Designing an antibody against a Fis-like protein

The target is a putative Fis-like DNA-binding protein from bacteria. The site in question runs across several helices, their neighboring loops and the C-terminal tail, mixing acidic side chains with hydrophobic patches.

Target sequence: MVNGKKHTSTRKTSARHRDSVVQLRNKPLRDLTGDALRSYFRDLNGHRPNALYDLVLGEVEPPLFEAVLDYTGGNQSRAAEILGLNRATLRKKLKQYELLG

Starting antibody Fv, heavy and light variable domains: VH: DVQLQESGPSLVKPSQTLSLTCSVTGDSSPFAYRSWIRKFPGNRLEYMGFVGPLGSTDYNPSLKSRISITRDTSKNQYYLDLNSVTTEDTATYYCANWLLSYWGQGTLVTVSA VL: DIVLTQSPATLSVTPGNSVSLSCRASQSVGNVLHWYQQKSHESPRLLIKYASQLESGIPSRFSGSGSGTDFTLSINSVETEDFGMYFCQQRGSLPYTFGGGTKLEIK

Co-folded model of the target and the binder:
């Protein structure tokens, strides 16, 4: 799944649109992350970046946590083990991202 | 706790753009994802899409050519634009967190001439 | 798209009796099936997540069961505050979809 790739007016790749659906599923996370950050820096309008670490984590951690929670059927203890986090840390992050319901 | 409040016009004419705002207050994270959902007359719910902290989006394919979800980090506001509406777009519109465990109160938008 | 079919469409019950609401998925969603309640003039409220996990603050008379394609929401000893709409939702596959709902009304 392409996680909300922003088309910020770059190179002309529309000719591969239909074929790209399959190929985009294989685009490495490192490339998607780089693309998003280049777009973010481009749109700063000369202002300093603010809270970039938390912005990047906020893009990545919620889908990571949901995927692992879906895998464990909502079992937070097992999710924490899989993630390599202690349970208190995972629970704090889930609350922070409004993923505790 | 987090509070979500939808706002915008309650009446929109066919072919126009429906534009709504979700205002977020309380102990909210500016780094959380936000979603839009609508409920049609007859109680059918439709997930519309989401926007993330860096502005990434994903949209229900049924809406993909007409929908735009954006955010303004400085105002803690999230926006839904739905282009070229018809009477079929009459619904109550909700914003929510990504997992849909917190919902706004909803706003009814009627599309009619 | 995964179609969720809820049955019955309307369920009339006398308070104090127990009921079961069905949600059937057109293909497996594993356990990633959630239940919502929506009362008149209110927003949907999450009741059950992952088929069977009761959300914090929800009365224990609510319970959920099932996996794969067949899911059930049960309400033991229905109270007057329980009347309203009930929806299932799947997040096992994009796009996320909801069932058509079951209306629980007083008999």
């Amino acid at each position: 799944m392409v996680n909300g790739k922003k088309h910020t007016s770059t190179r002309k790749t529309s000719a591969r649109h239909r074929d790209s659906v399959v190929q985009l599923r294989n685009k490495p996370l490192r490339d998607l992350t780089g693309d998003a950050l280049r777009s973010y820096f481009r749109d700063l309008n000369g202002h300093r970046p603010n809270a970039l670490y938390d912005l990047v984590l906020g893009e990545v951690e919620p889908p990571l946590f949901e995927a692992v929670l879906d895998y464990t059927g909502g079992n937070q203890s097992r999710a924490a083990e899989i993630l390599g986090l202690n349970r208190a840390t995972l629970r704090k992050k889930l609350k922070q991202y409004e993923l505790l319901g | 706790d987090v509070q979500l409040q939808e706002s915008g016009p309650s009446l929109v004419k066919p072919s126009q753009t429906l534009s709504l705002t979700c205002s977020v207050t309380g102990d909210s994270s500016p780094f959380a994802y936000r979603s839009w959902i609508r409920k049609f007359p007859g109680n059918r719910l439709e997930y519309m899409g989401f926007v993330g902290p860096l502005g990434s989006t994903d949209y229900n394919p049924s809406l993909k050519s007409r929908i735009s979800i954006t955010r303004d980090t400085s105002k803690n506001q999230y926006y839904l634009d739905l282009n070229s509406v018809t009477t079929e777009d009459t619904a109550t519109y909700y914003c929510a967190n990504w997992l849909l465990s917190y919902w706004g109160q909803g706003t009814l938008v009627t599309v009619s001439a | 798209d995964i179609v969720l079919t809820q049955s019955p469409a309307t369920l009339s019950v006398t308070p104090g009796n127990s009921v079961s609401l069905s949600c059937r998925a057109s293909q497996s969603v594993g356990n990633v099936l959630h239940w919502y309640q929506q009362k008149s003039h209110e927003s949907p409220r999450l009741l059950i997540k992952y088929a069977s996990q009761l959300e914090s603050g929800i009365p224990s008379r609510f319970s959920g069961s099932g996996s794969g394609t067949d899911f059930t929401l049960s309400i033991n000893s229905v109270e007057t505050e329980d009347f309203g709409m009930y929806f299932c939702q799947q997040r096992g596959s994009l796009p996320y979809t909801f069932g058509g709902g079951t209306k629980l009304e007083i008999k």

Residues are numbered sequentially along each chain, with no antibody numbering scheme. All structures and binding effects here are computed, and none is measured in a lab. Each mutant is built on and compared with the reference, meaning the best design so far, which at first is the starting antibody.

1. Q: What does light Y50D do? Tyr50, in CDR-L2, lies against target Leu69, Asp70, Gly73 and Gly74 and hydrogen-bonds to Asp70. A: It is predicted to destabilize the complex severely, and no reliable pose emerges. Aspartate probably gives up the ring's broad contact while bringing a negative charge close to target Asp70.

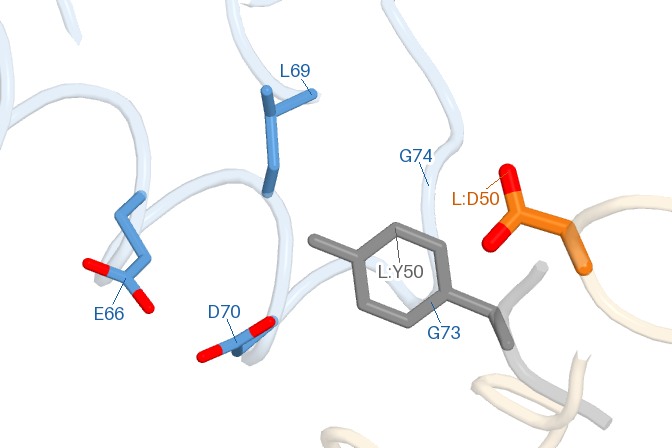
Light Y50D near target Leu69, Asp70, Gly73 and Gly74, with the old side chain gray, the new one orange and target residues blue. Throughout, dashed lines are the polar contacts of just the one model drawn; the text counts only contacts that most of the models share.

2. Q: Heavy Ser29, in CDR-H1, hydrogen-bonds through its backbone to target Glu98. How does heavy S29D fare? A: Predicted affinity decreases sharply, and the model cannot place the antibody with confidence. A backbone bond could in principle survive the swap, so repulsion between the new aspartate and Glu98 is a plausible cause.

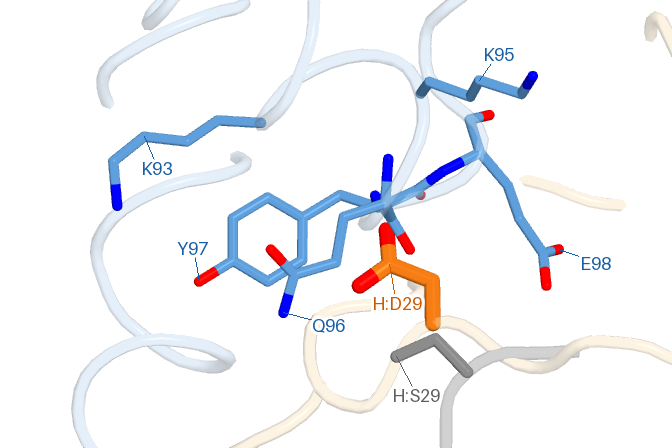
Heavy S29D, laid onto the reference pose, near target Gln96, Tyr97 and Glu98.

3. Q: Heavy Ser56, in CDR-H2, hydrogen-bonds to target Glu59. What happens with heavy S56R? A: The mutant is far less likely to bind, by the model, and its pose is uncertain. Arginine complements glutamate in charge, but it may be too long to replace a small hydroxyl at close range.

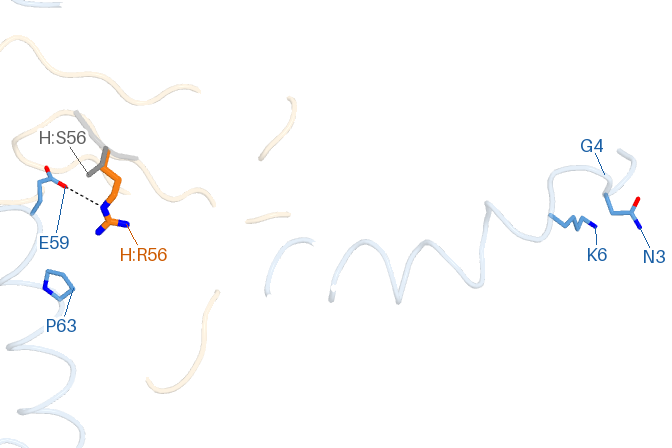
Heavy S56R with target Glu59 and Pro63, plus Asn3, Gly4 and Lys6.

4. Q: What about heavy R34I + light K49S? Heavy Arg34 forms a salt bridge with target Glu98, while light Lys49, in the framework, has no steady target contact. A: The pair underperforms badly in silico, with no dependable pose. Losing the salt bridge is the obvious suspect, though both mutations remove a positive charge facing an acidic site and their effects cannot be separated.

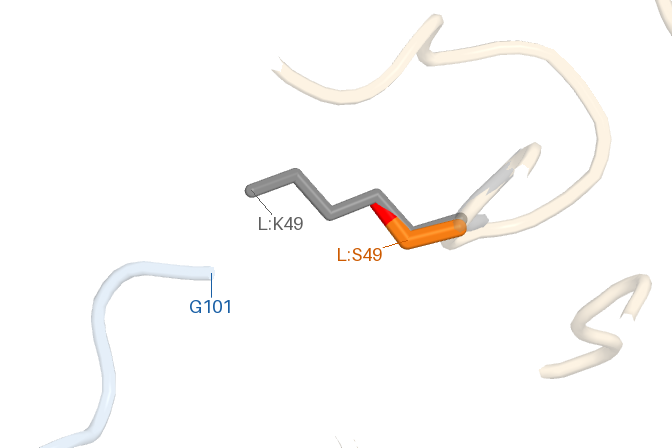
Light K49S, laid onto the reference pose, near target Gly101.

5. Q: Heavy Leu54 nestles against target Tyr40, Leu55, Val56 and Glu59, with a backbone hydrogen bond to Glu59, and light Arg91 forms a salt bridge with target Glu66. What comes of heavy L54M + light R91Y? A: This is predicted to impair binding greatly, leaving the docking unresolved. Tyrosine cannot supply arginine's charge, and flexible methionine may fit the hydrophobic patch less snugly than branched leucine. Either could be responsible.

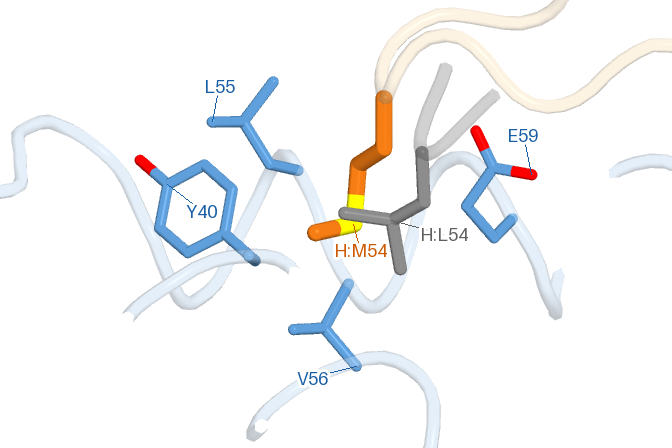
Heavy L54M with target Tyr40, Leu55, Val56 and Glu59.

6. Q: How does heavy Y33E + P53L compare? Heavy Tyr33 covers target Glu59, Pro62 and Pro63 and hydrogen-bonds to the Glu59 backbone, while heavy Pro53 rests on target Gly58 and Glu59. A: Predicted affinity decreases steeply, and no convincing complex forms in the model. Glutamate replaces a ring suited to stacking on prolines with a charge likely to repel Glu59. Leucine may also crowd the helix or loosen CDR-H2.

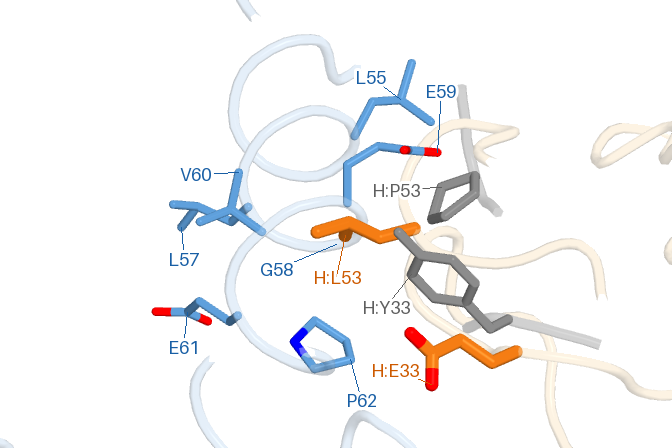
Heavy Y33E + P53L, laid onto the reference pose, near target Leu55, Gly58, Glu59 and Pro62.

7. Q: Heavy Leu54 sits on the patch around target Tyr40, and heavy Trp98, in CDR-H3, contacts target Pro62 and Pro63. What does heavy L54F + W98F do? A: It is predicted to destabilize the complex strongly, and the pose cannot be trusted. Both positions stay hydrophobic, which suggests that shape matters: phenylalanine is bulkier than leucine and smaller than tryptophan. Neither mutation can be singled out.

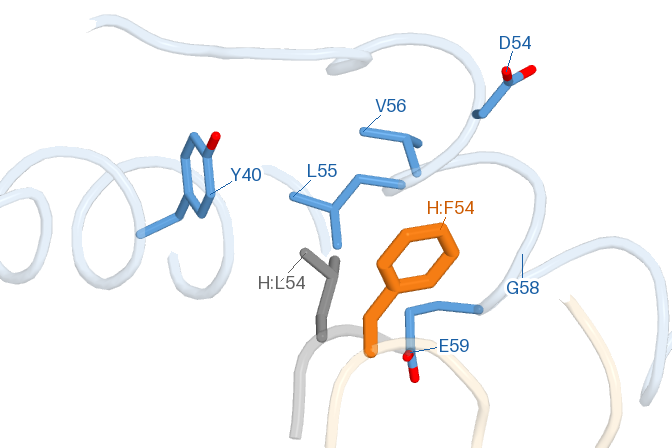
Heavy L54F with target Tyr40, Leu55, Val56 and Glu59.

8. Q: Light Tyr50 spans target Leu69, Asp70, Gly73 and Gly74. What is the effect of light Y50L? A: By the model, binding becomes much less likely, with no settled pose. Leucine adds no charge, so repulsion cannot explain both replacements tried here. The shared loss is the flat ring, which probably suits a surface left exposed by two glycines.

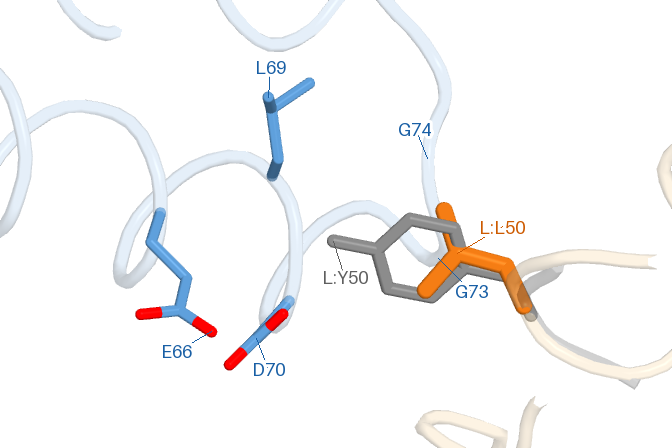
Light Y50L, laid onto the reference pose, near target Leu69, Asp70, Gly73 and Gly74.

9. Q: Heavy Pro53 touches target Gly58 and Glu59, and heavy Tyr102 leans on target Glu98. How does heavy P53E + Y102F perform? A: It underperforms in silico, and its placement is unclear. Trading proline for an acid beside Glu59 looks like the larger disturbance, but the lost tyrosine hydroxyl may contribute too.

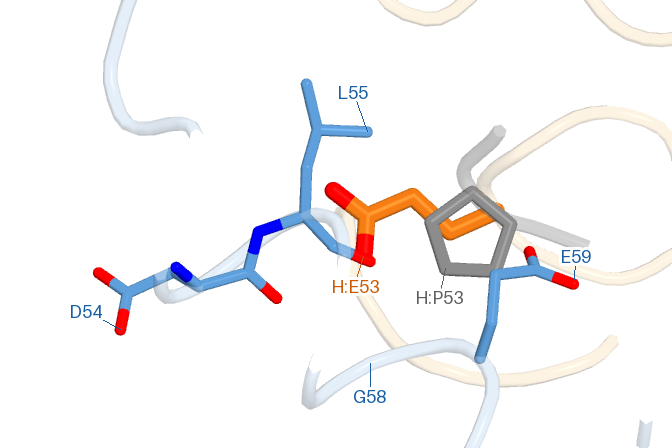
Heavy P53E with target Asp54, Leu55, Gly58 and Glu59.

10. Q: What happens with heavy L54N, at the leucine that meets target Tyr40, Leu55, Val56 and Glu59? A: The mutation is predicted to impair binding heavily, and the model finds no firm arrangement. Asparagine is about leucine's size but polar, a poor match for this greasy patch. With the methionine and phenylalanine mutants, this suggests that both hydrophobicity and shape count.

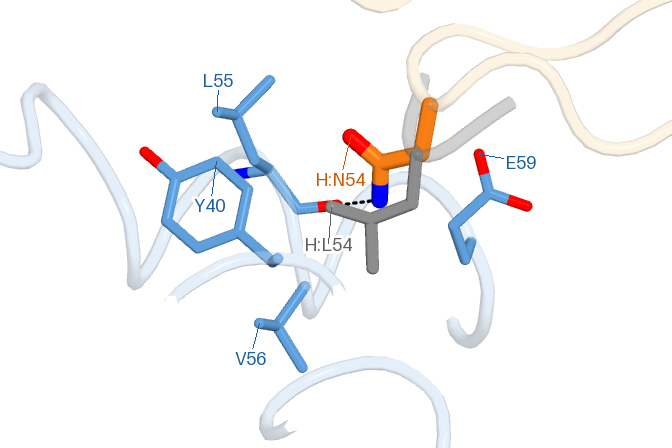
Heavy L54N with target Tyr40, Leu55, Val56 and Glu59.

11. Q: Light Val32, in CDR-L1, presses against target Asp70. What does light V32S do? A: Predicted affinity increases greatly, and this mutant becomes the reference. Light Ser32 hydrogen-bonds to Asp70 through both side chain and backbone, and neighboring light Asn31 gains hydrogen bonds to Asp70 and a contact with target Gly73. Light Tyr50 loses its bond to Asp70, and heavy Leu99 its contact with target Glu66. A small hydroxyl probably lets the loop approach and satisfy a carboxylate that valine could only cover.

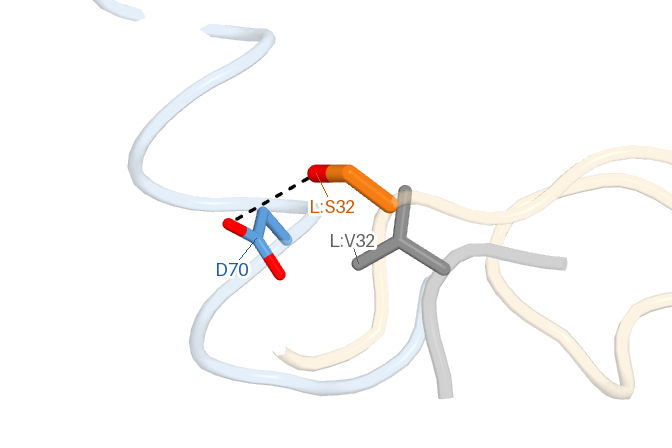
Light V32S with target Asp70.

12. Q: In the reference, now carrying light Ser32, heavy Phe31 contacts target Ala51, Asp54, Leu55, Gln96 and Tyr97, and heavy Tyr33 hydrogen-bonds to target Glu59 and lies against it and Pro62. What about heavy F31Y + Y33K? A: The pair is predicted to destabilize the complex substantially. Tyr31 no longer reaches Ala51, and Lys33 keeps the bond to the Glu59 backbone but not to its side chain, forming no salt bridge. Light Ser32 also loses its side-chain bond to Asp70, while heavy Leu99 and light Gln53 gain contacts. The original rings may seat the interface better, though their roles are not separated.

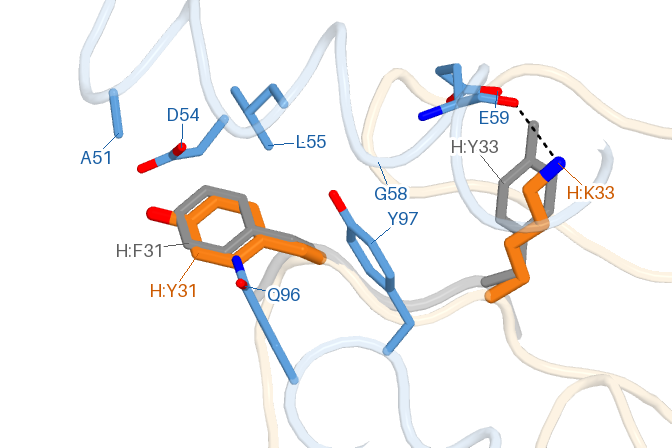
Heavy F31Y + Y33K with target Ala51, Asp54, Leu55, Glu59, Gln96 and Tyr97.

13. Q: Light Arg91, in CDR-L3, lies against target Glu66 and forms a salt bridge with it. How does light R91F fare? A: The mutant is far less likely to bind, by the model, which offers no credible pose. This time the position changes alone. Like the earlier tyrosine, phenylalanine leaves Glu66 without its charged partner, so the salt bridge appears important.

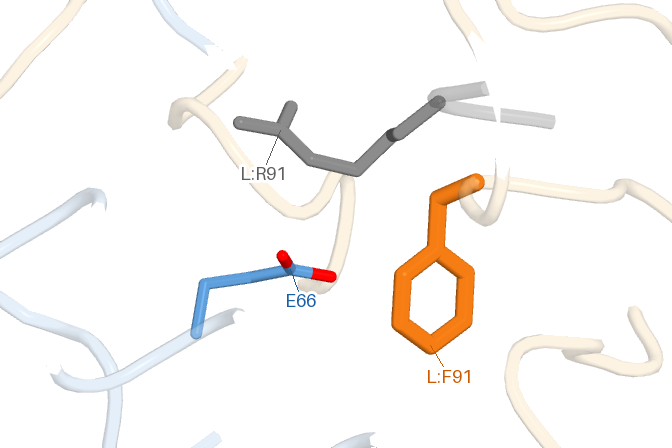
Light R91F with target Glu66.

14. Q: Heavy Trp98 now touches target Pro63, Glu66 and Leu99 and hydrogen-bonds to Glu66, while light Tyr50 stretches from target Glu66 to Gly74. What comes of heavy W98E + light Y50L? A: Predicted affinity decreases drastically, and the binding mode is undetermined. Light Y50L was already damaging alone in the starting antibody, so this says little about heavy position 98, although an acid beside Glu66 is unlikely to help.

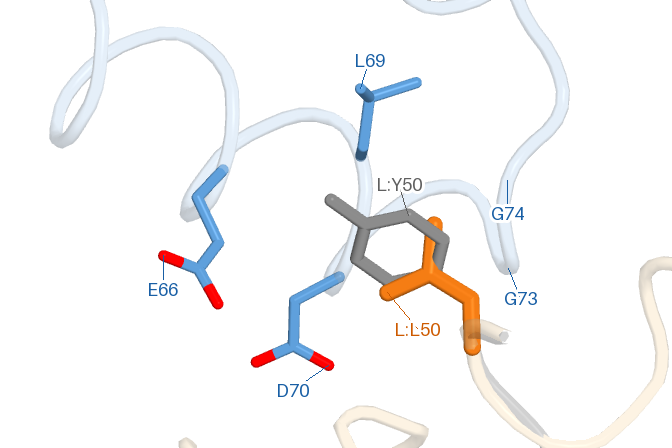
Light Y50L, laid onto the reference pose, near target Glu66, Leu69, Asp70, Gly73 and Gly74.

15. Q: Light Ser52, in CDR-L2, only grazes target Gly73. What does light S52G do? A: Predicted affinity is essentially unchanged, and the mutation is not kept. Gly52 has no steady target contact, and hydrogen bonds from light Lys49 and Gln53 to the backbone of target Leu100 and Gly73, respectively, disappear. These contacts at the rim seem to contribute little.

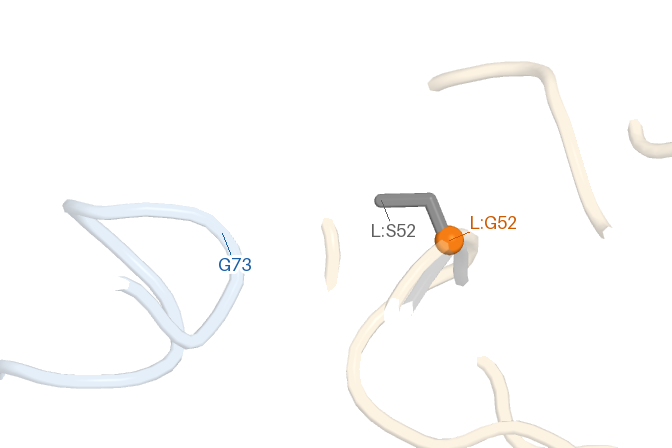
Light S52G with target Gly73.

16. Q: How does heavy S56H + light L94W compare? Heavy Ser56 hydrogen-bonds to target Glu59, and light Leu94 makes no lasting target contact. A: The mutant underperforms by a wide margin in silico. His56 merely brushes Glu59, and Trp94 gains no steady contact. Heavy Trp98 loses target Pro63, and light Glu55 loses its packing on target Gly101, which heavy Tyr102 picks up. As with arginine, a larger residue at heavy position 56 may spoil a short hydrogen bond, though an indirect effect of Trp94 is possible.

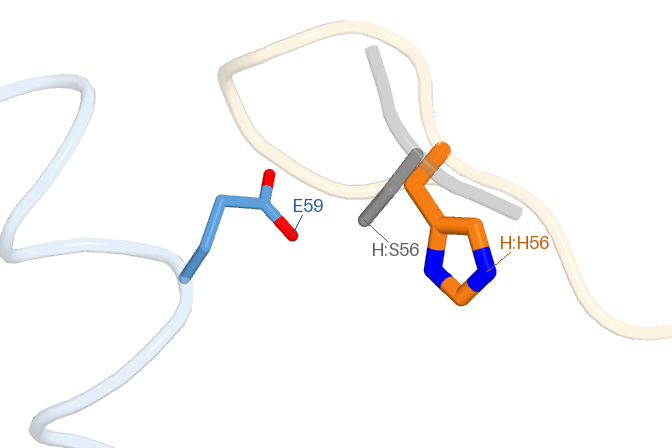
Heavy S56H with target Glu59.

17. Q: Light Tyr50 covers target Glu66, Leu69, Asp70, Gly73 and Gly74, and light Gly92, in CDR-L3, has no steady target contact. What happens with light Y50F + G92R? A: The pair is predicted to improve binding and becomes the reference. Phe50 keeps the same contacts, and Arg92 forms a salt bridge with Asp70. Heavy Leu99 regains target Glu66, while heavy Trp98 loses packing on Pro63 and Glu66, and light Lys49 its bond to the target Leu100 backbone. The new salt bridge is a plausible source of the gain, and the tyrosine hydroxyl, no longer bonded to Asp70, may be dispensable. Neither mutation is tested alone.

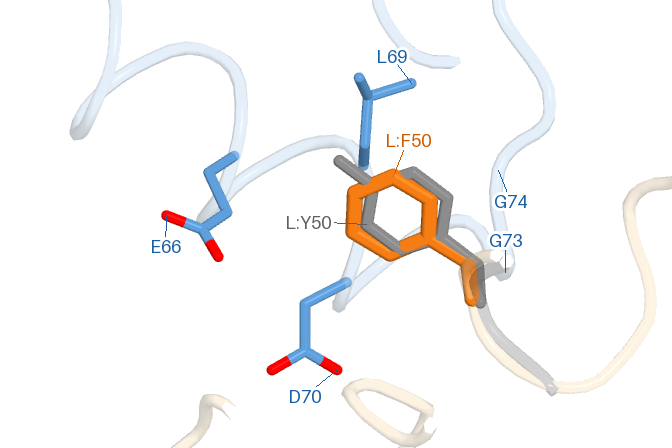
Light Y50F with target Glu66, Leu69, Asp70, Gly73 and Gly74.

The best design overall carries light V32S + Y50F + G92R, with the heavy chain unchanged. It far outperforms the starting antibody in silico, though its predicted interface is only moderately confident.

Final sequence: VH: DVQLQESGPSLVKPSQTLSLTCSVTGDSSPFAYRSWIRKFPGNRLEYMGFVGPLGSTDYNPSLKSRISITRDTSKNQYYLDLNSVTTEDTATYYCANWLLSYWGQGTLVTVSA VL: DIVLTQSPATLSVTPGNSVSLSCRASQSVGNSLHWYQQKSHESPRLLIKFASQLESGIPSRFSGSGSGTDFTLSINSVETEDFGMYFCQQRRSLPYTFGGGTKLEIK

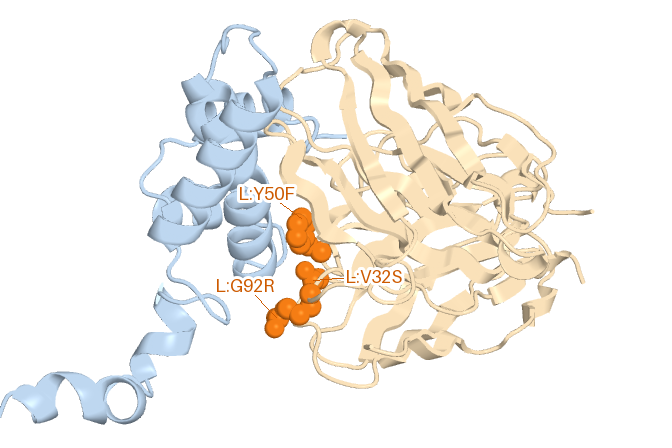
The whole final complex, with the target pale blue, the antibody pale orange and side chains that differ from the start as orange spheres.

So what does this target want? The predictions favor a well-placed partner for each of its key acidic residues. Target Asp70 takes hydrogen bonds from light Asn31 and a small, polar Ser32, plus a salt bridge from light Arg92. Target Glu66 pairs with light Arg91, Glu98 with heavy Arg34, and Glu59 with the short hydroxyl of heavy Ser56.

Between these charges, the predictions favor closely fitting hydrophobic shapes: leucine at heavy 54 against target Tyr40, Leu55 and Val56, and an aromatic ring at light 50 over target Leu69, Gly73 and Gly74. Heavy Phe31, Tyr33, Pro53 and Trp98 also seem worth keeping, though they, like heavy Arg34, are only changed alongside other residues.

The predictions argue against adding acids near the target's carboxylates, replacing the salt-bridging arginines with neutral residues, making heavy 54 polar or enlarging heavy 56. Positive charge alone does not appear to be enough, and is favored where the side chain has the room and reach to meet its partner.